The target is a bacterial protein containing a formylmethanofuran dehydrogenase subunit E domain. The site of interest lies across helices and neighboring loops, where nonpolar side chains sit among glycines and polar groups.

Target sequence, which may cover only one domain: MRDPLAELLGALEPGGTFRYTYEDAVKLSGHSCPTVAGAYLMTAVALRALYPDGVGVRGEVEVAMGGPPDDGGTGPMAQVIALLTGAAPQTGFGGLMGKFRRKDLLTFDPALRGRVRFRRVDTGAAVEVTYSPASVPPAPEMSPLMVAVLGGRATAEEQRRFGALWQARVRDILTGDPARVVQVARAA

Starting binder, a helical miniprotein of 63 residues: SEFNKYSKSEKKLFKKLKRDLKEGDHEEFLFKIDKYLEKNDKGFINYTFDFYEKYGADEEPLD

Predicted structure:
């Protein structure tokens, strides 16, 4: 992604880009899970749709989360989306001489009912994205393993198996066809 | 039984958690538990885990 503020302040050469990976989302979040993977994929799909001819521009996209910040995975997803897009909530950068604002580019709107809206500030073009990880189901043994691990009664082997199955599903989500878990539609 | 001493909302949560495990909605399972624990101690969650480990997610608590 391009970042005009980073170019101005010398963190990027003119025309340079930041390349964000799934690992960067994991470093931000402190965990790798279907929620973090979903936030990464939703953003990748949305930016591809909004910037079909080029590279996305950080700080020039507004994001509306489809639920309150304390509901399910909405907060963690918002943090990942903020990292990738530069669209921050009220805690973000206030700007520089009236330009390059990051704060309040990401908001929470329960009326979207779990959808996430990405809008280009410069054109007003928008998409709404949904994430459905159930299309990539977990291994059948995952539920009993999870209960044993989190209940404190799992063997070391069961703990390793639980972690391996958890990450295998995350890999399947990330490496499969994005359309399997992410739906995108044009918005007004 | 111990299940009957829990509140109406806790009994509803137990059923929702059971459904999440059965359907493989593991993150929804965890999100509901963490939300409950913001305002409550672990007692009900410990009971729930003990029940699922002993009887599985397909069983109902006895009256």

Binder helix 1 meets target Ser143 and Val147. Helix 2 reaches from target Met146 past Trp166 to Pro34, Thr35, Gly72 and Gly73, while helix 3 lies along the stretch from target Val147 to Arg153. All structures here are modeled, and every statement about binding is a prediction drawn from them, with no measurement behind it.

The first design mutates binder Phe31 to His, and predicted affinity decreases sharply. In helix 2, the phenyl ring rests against target Gly72 and Gly73, whose lack of side chains leaves the backbone accessible. The histidine variant cannot be placed reliably, perhaps because a smaller, more polar ring covers this surface poorly. The starting sequence remains the working design.

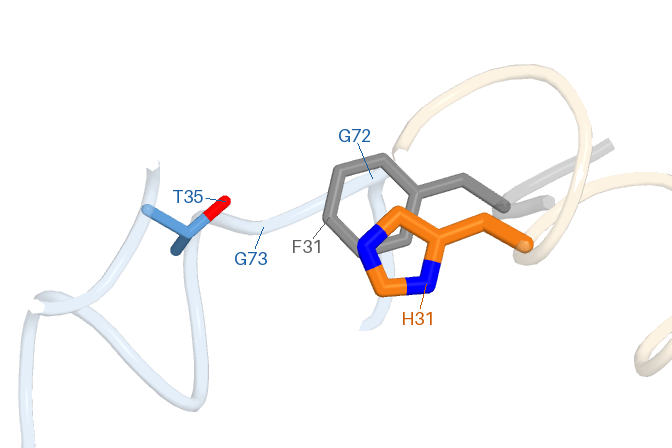
Phe31 to His beside target Thr35, Gly72 and Gly73, with the old side chain gray, the new one orange and target residues blue. In every panel, a dashed line is a polar contact in that particular model; the discussion ignores those that don't recur across predictions.

Mutating Phe49 to Thr, in binder helix 3, is also expected to reduce affinity greatly. Phenylalanine lies against target Leu150 and Gly151, whereas threonine yields no dependable model of the complex. A short, hydroxyl-bearing side chain probably offers too little nonpolar surface for this patch.

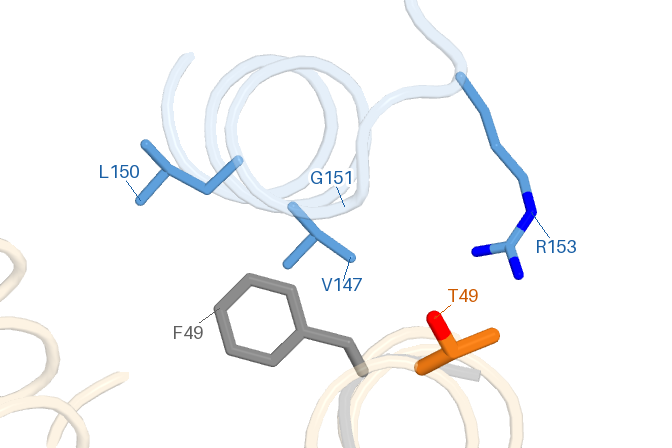
Phe49 to Thr, overlaid on the working design's pose, near target Leu150, Gly151 and Arg153.

With Phe49 to Leu at the same binder position, predicted affinity increases. Leucine keeps the contact with target Leu150 and gives up Gly151, while binder Phe29 now reaches Leu150 as well. An aromatic ring thus seems unnecessary here, and a more compact hydrophobic group may let its neighbors close around the target leucine. This becomes the working design.

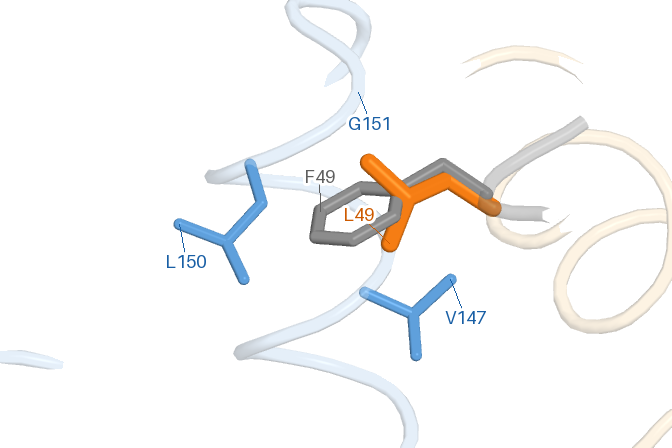
Phe49 to Leu, with target Val147, Leu150 and Gly151.

The next design combines Leu21 to Ser and Phe31 to Ser in the binder, and is expected to reduce affinity substantially. Leu21, in helix 1, touches target Ser143 and Val147 and makes a backbone hydrogen bond to Ser143, while Phe31 covers the target's glycine pair. With two serines, the binder's placement is uncertain. Lost packing is a likely cause, though the share of each mutation is unknown.

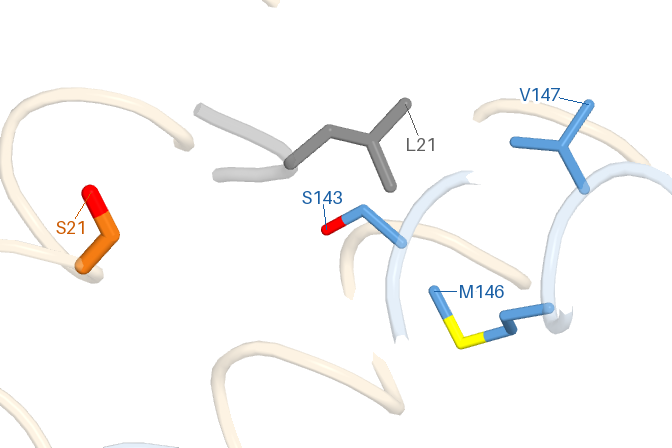
Leu21 to Ser, superimposed on the working design's pose, beside target Ser143, Met146 and Val147.

Changing binder Glu27 to Met brings a large decrease in predicted affinity. This helix 2 glutamate fits against target Pro34, Thr35 and Trp166, and forms hydrogen bonds to both the backbone and the side chain of Thr35. Methionine has comparable reach but is a poor hydrogen-bond acceptor, which may be why no convincing bound arrangement emerges.

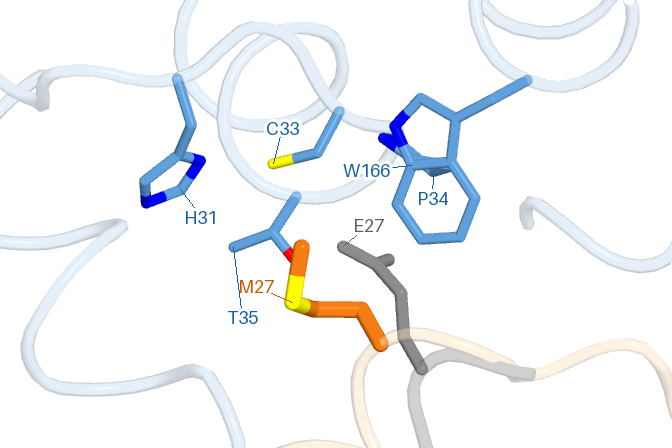
Glu27 to Met among target Cys33, Pro34, Thr35 and Trp166.

When Glu27 to His is paired with Leu30 to Val, both in binder helix 2, predicted affinity again falls steeply. In the working design, Leu30 contacts target Met146 and Leu150. Valine is shorter, and histidine removes the carboxylate that engages target Thr35. Either could matter, but the modeled complex is too uncertain to show which contacts survive.

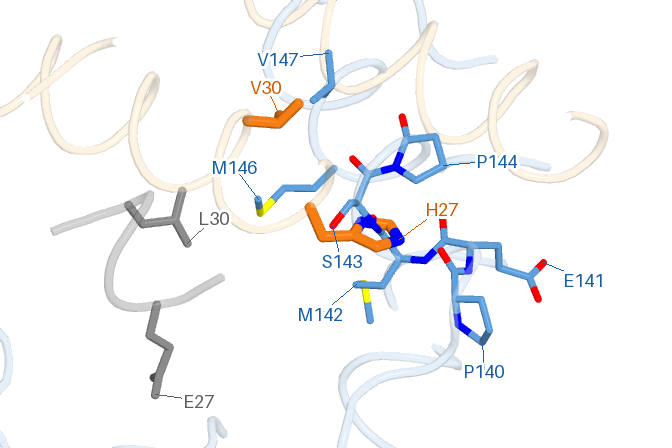
Glu27 to His and Leu30 to Val, laid onto the working design's pose, with the target stretch from Pro140 to Val147.

Binder Glu27 to Leu is expected to reduce affinity, though less severely than methionine. Leucine still nestles against target Pro34, Thr35 and Trp166, but the hydrogen bonds to Thr35 disappear. Because the packing partners stay the same, the comparison suggests that filling this space cannot replace the polar interactions.

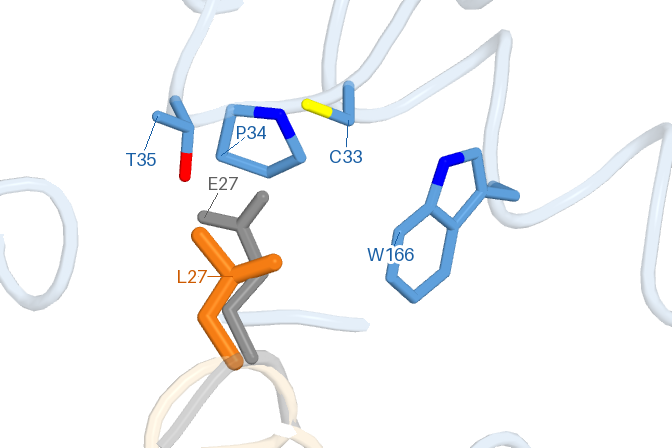
Glu27 to Leu, facing target Pro34, Thr35 and Trp166.

Two binder loop mutations, Asn4 to Ser and Leu62 to Glu, are together expected to enhance affinity. Neither position makes sustained contact with the target before or after the change, so the contacts do not explain the gain, and it cannot be assigned to either mutation. Both join Leu49 in the working design.

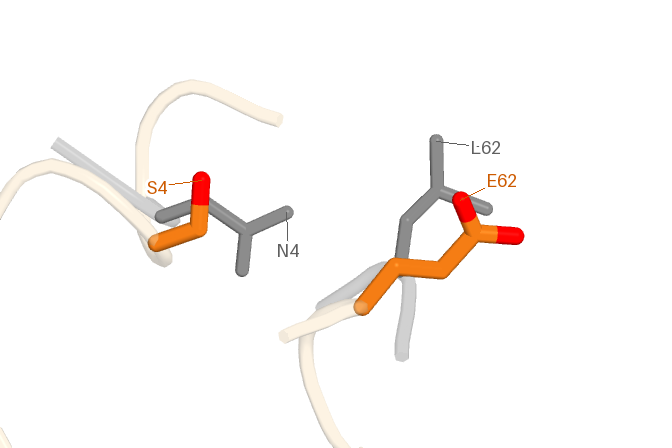
Asn4 to Ser and Leu62 to Glu, with no target residue near enough to be drawn.

Made on its own, binder Glu27 to His lowers predicted affinity by a wide margin. The imidazole only grazes target Pro34, Thr35, Pro133 and Trp166, and the hydrogen bonds to Thr35 are lost. Polarity alone appears insufficient, since the ring presumably cannot put acceptors where the carboxylate does.

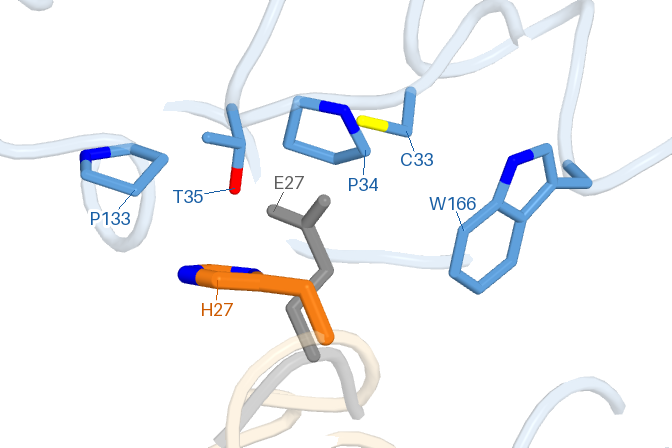
Glu27 to His, surrounded by target Pro34, Thr35, Pro133 and Trp166.

On mutating Glu53 to Phe in binder helix 3, predicted affinity increases. Glutamate lies against target Arg153 and forms a salt bridge with it. Phenylalanine forfeits the charge pairing but keeps the packing and extends it to target Ala148. Elsewhere, binder His26 adds a hydrogen bond to the backbone of target Ser143, and binder Leu49 reaches target Gly151. Aromatic rings pair well with arginine, and the broader fit plausibly outweighs the lost bridge. Phe53 is carried forward in the working design.

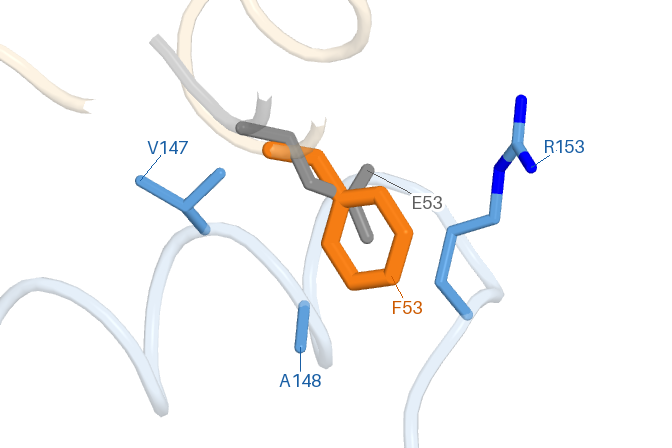
Glu53 to Phe next to target Val147, Ala148 and Arg153.

One turn away on the same binder helix, Asp50 to Leu is expected to reduce affinity markedly. Aspartate supplies the remaining salt bridge to target Arg153, and the leucine variant has no well-defined position on the target. The arginine seems to accept a nonpolar neighbor at binder position 53 while still benefiting from a countercharge at position 50.

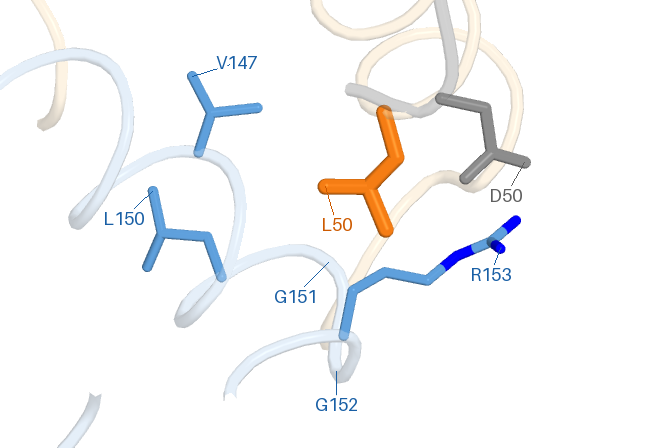
Asp50 to Leu, overlaid on the working design's pose, near target Leu150, Gly151, Gly152 and Arg153.

Mutating His26 to Arg in binder helix 2 causes a steep drop in predicted affinity. Histidine sits among target Pro138, Met142, Ser143, Met146 and Trp166, hydrogen bonding to the side chain and backbone of Ser143. Arginine gives no trustworthy structure of the complex. Its length and positive charge are probably ill suited to this largely nonpolar pocket.

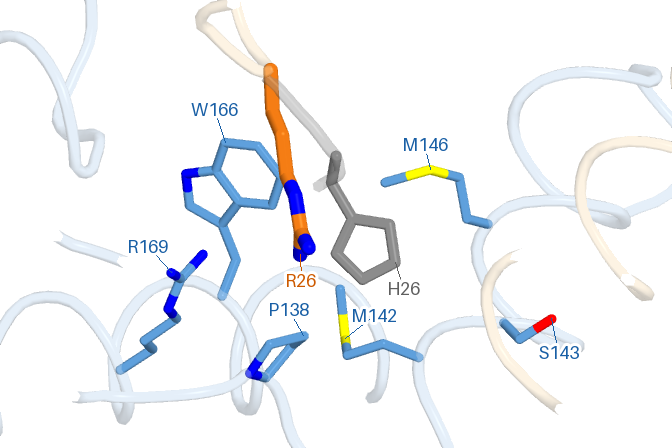
His26 to Arg amid target Pro138, Met142, Ser143, Met146, Trp166 and Arg169.

With binder Leu49 to Lys, predicted affinity decreases greatly. Lysine still touches target Leu150 and even forms a hydrogen bond to its backbone, but the contact with Gly151 is lost. The new bond may not repay the cost of drawing a charged group partly out of water. Taken with threonine, phenylalanine and leucine, this points to a preference for a sizable nonpolar side chain.

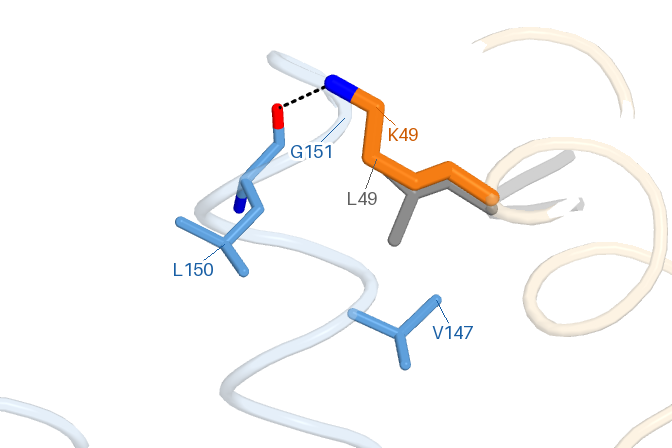
Leu49 to Lys alongside target Val147, Leu150 and Gly151.

A design joining binder Glu27 to Asp with the reversion Phe53 to Glu is expected to reduce affinity. Aspartate keeps the hydrogen bonds to target Thr35 and the contacts with Pro34 and Trp166, but no longer packs against Thr35. Nearby, the backbone of binder Gly24 gains a hydrogen bond to target Arg169, and binder Phe31 picks up target Thr35 and Pro76. Glu53 restores its salt bridge to target Arg153, while the contacts with target Ala148, Gly151 and the Ser143 backbone that came with Phe53 vanish. The reversion could account for the decrease by itself, so the effect of aspartate is unresolved.

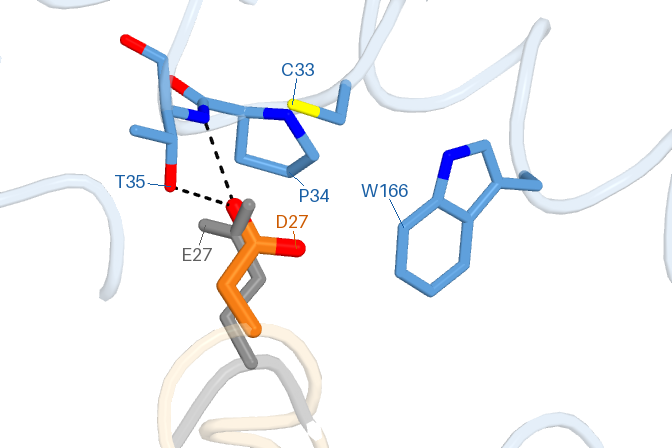
Glu27 to Asp, with target Cys33, Pro34, Thr35 and Trp166.

In binder helix 1, Leu21 to Tyr sharply decreases predicted affinity. Leucine fits against target Ser143 and Val147, whereas the tyrosine variant cannot be positioned with any certainty. A long, rigid phenol may be too bulky for the space that leucine occupies.

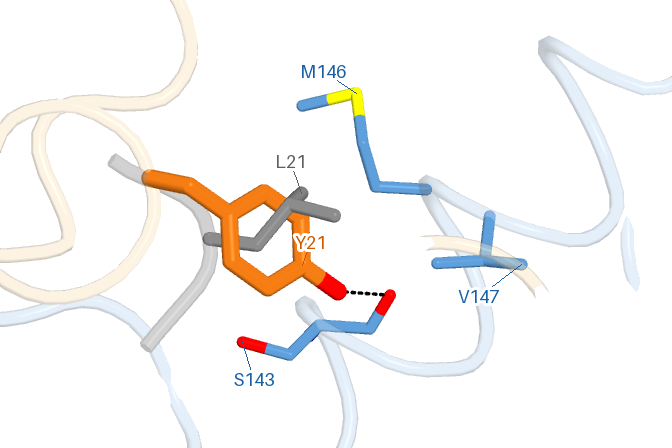
Leu21 to Tyr near target Ser143, Met146 and Val147.

Changing Phe29 to Met in binder helix 2 is expected to reduce affinity considerably. The ring contacts target Met146 and Leu150, and with methionine no reliable binding mode is found. Both residues are hydrophobic, so the breadth and rigidity of the ring may be what counts.

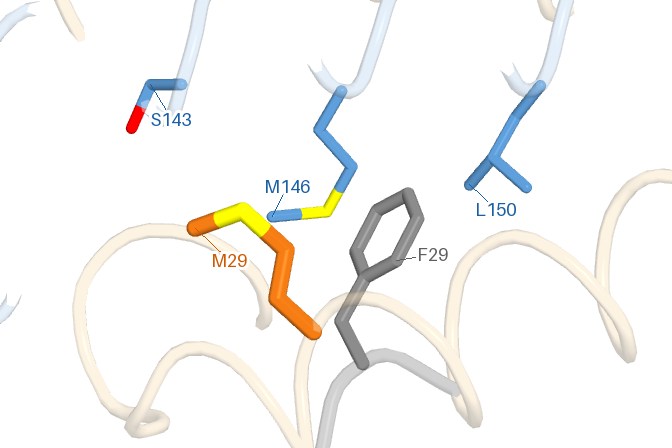
Phe29 to Met beside target Ser143, Met146 and Leu150.

The best design overall carries Asn4 to Ser, Phe49 to Leu, Glu53 to Phe and Leu62 to Glu. Its predicted affinity is far higher than that of the start, and its interface is modeled with confidence.

Its sequence is: SEFSKYSKSEKKLFKKLKRDLKEGDHEEFLFKIDKYLEKNDKGFINYTLDFYFKYGADEEPED

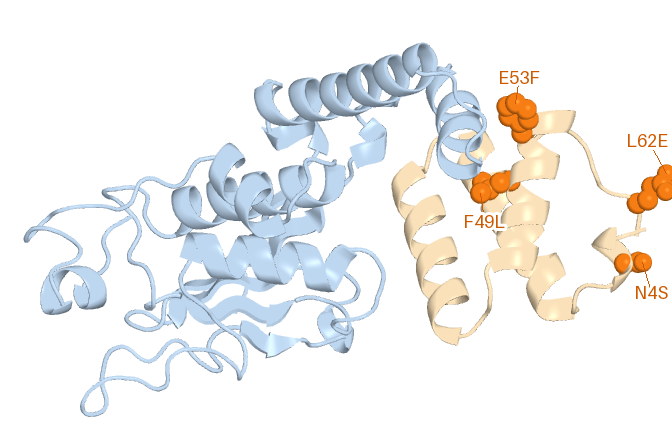
The whole final complex, with the target pale blue, the binder pale orange and side chains that differ from the start as orange spheres.

For this target, the predictions favor a few polar anchors set among closely fitted nonpolar side chains. The binder's anchors are His26, a compact hydrogen-bonding ring beside target Ser143; Glu27, a carboxylate directed at target Thr35; and Asp50, a countercharge for target Arg153. Around them, the favored binder residues are Leu21 against target Val147, Phe29 against Met146 and Leu150, Phe31 over Gly72 and Gly73, Leu49 against Leu150 and Gly151, and Phe53 against Ala148 and Arg153. Binder Leu30 shares the surface covered by Phe29, although no design tests it alone. Binder Lys54 leaves a like charge close to target Arg153, with an effect that remains untested.

The predictions argue against removing the carboxylate at binder position 27 or 50, placing a positive charge at 26 or 49, or putting smaller, polar side chains at 31 or 49. They also disfavor tyrosine at 21 and methionine at 29, which suggests that shape matters alongside hydrophobicity on this surface.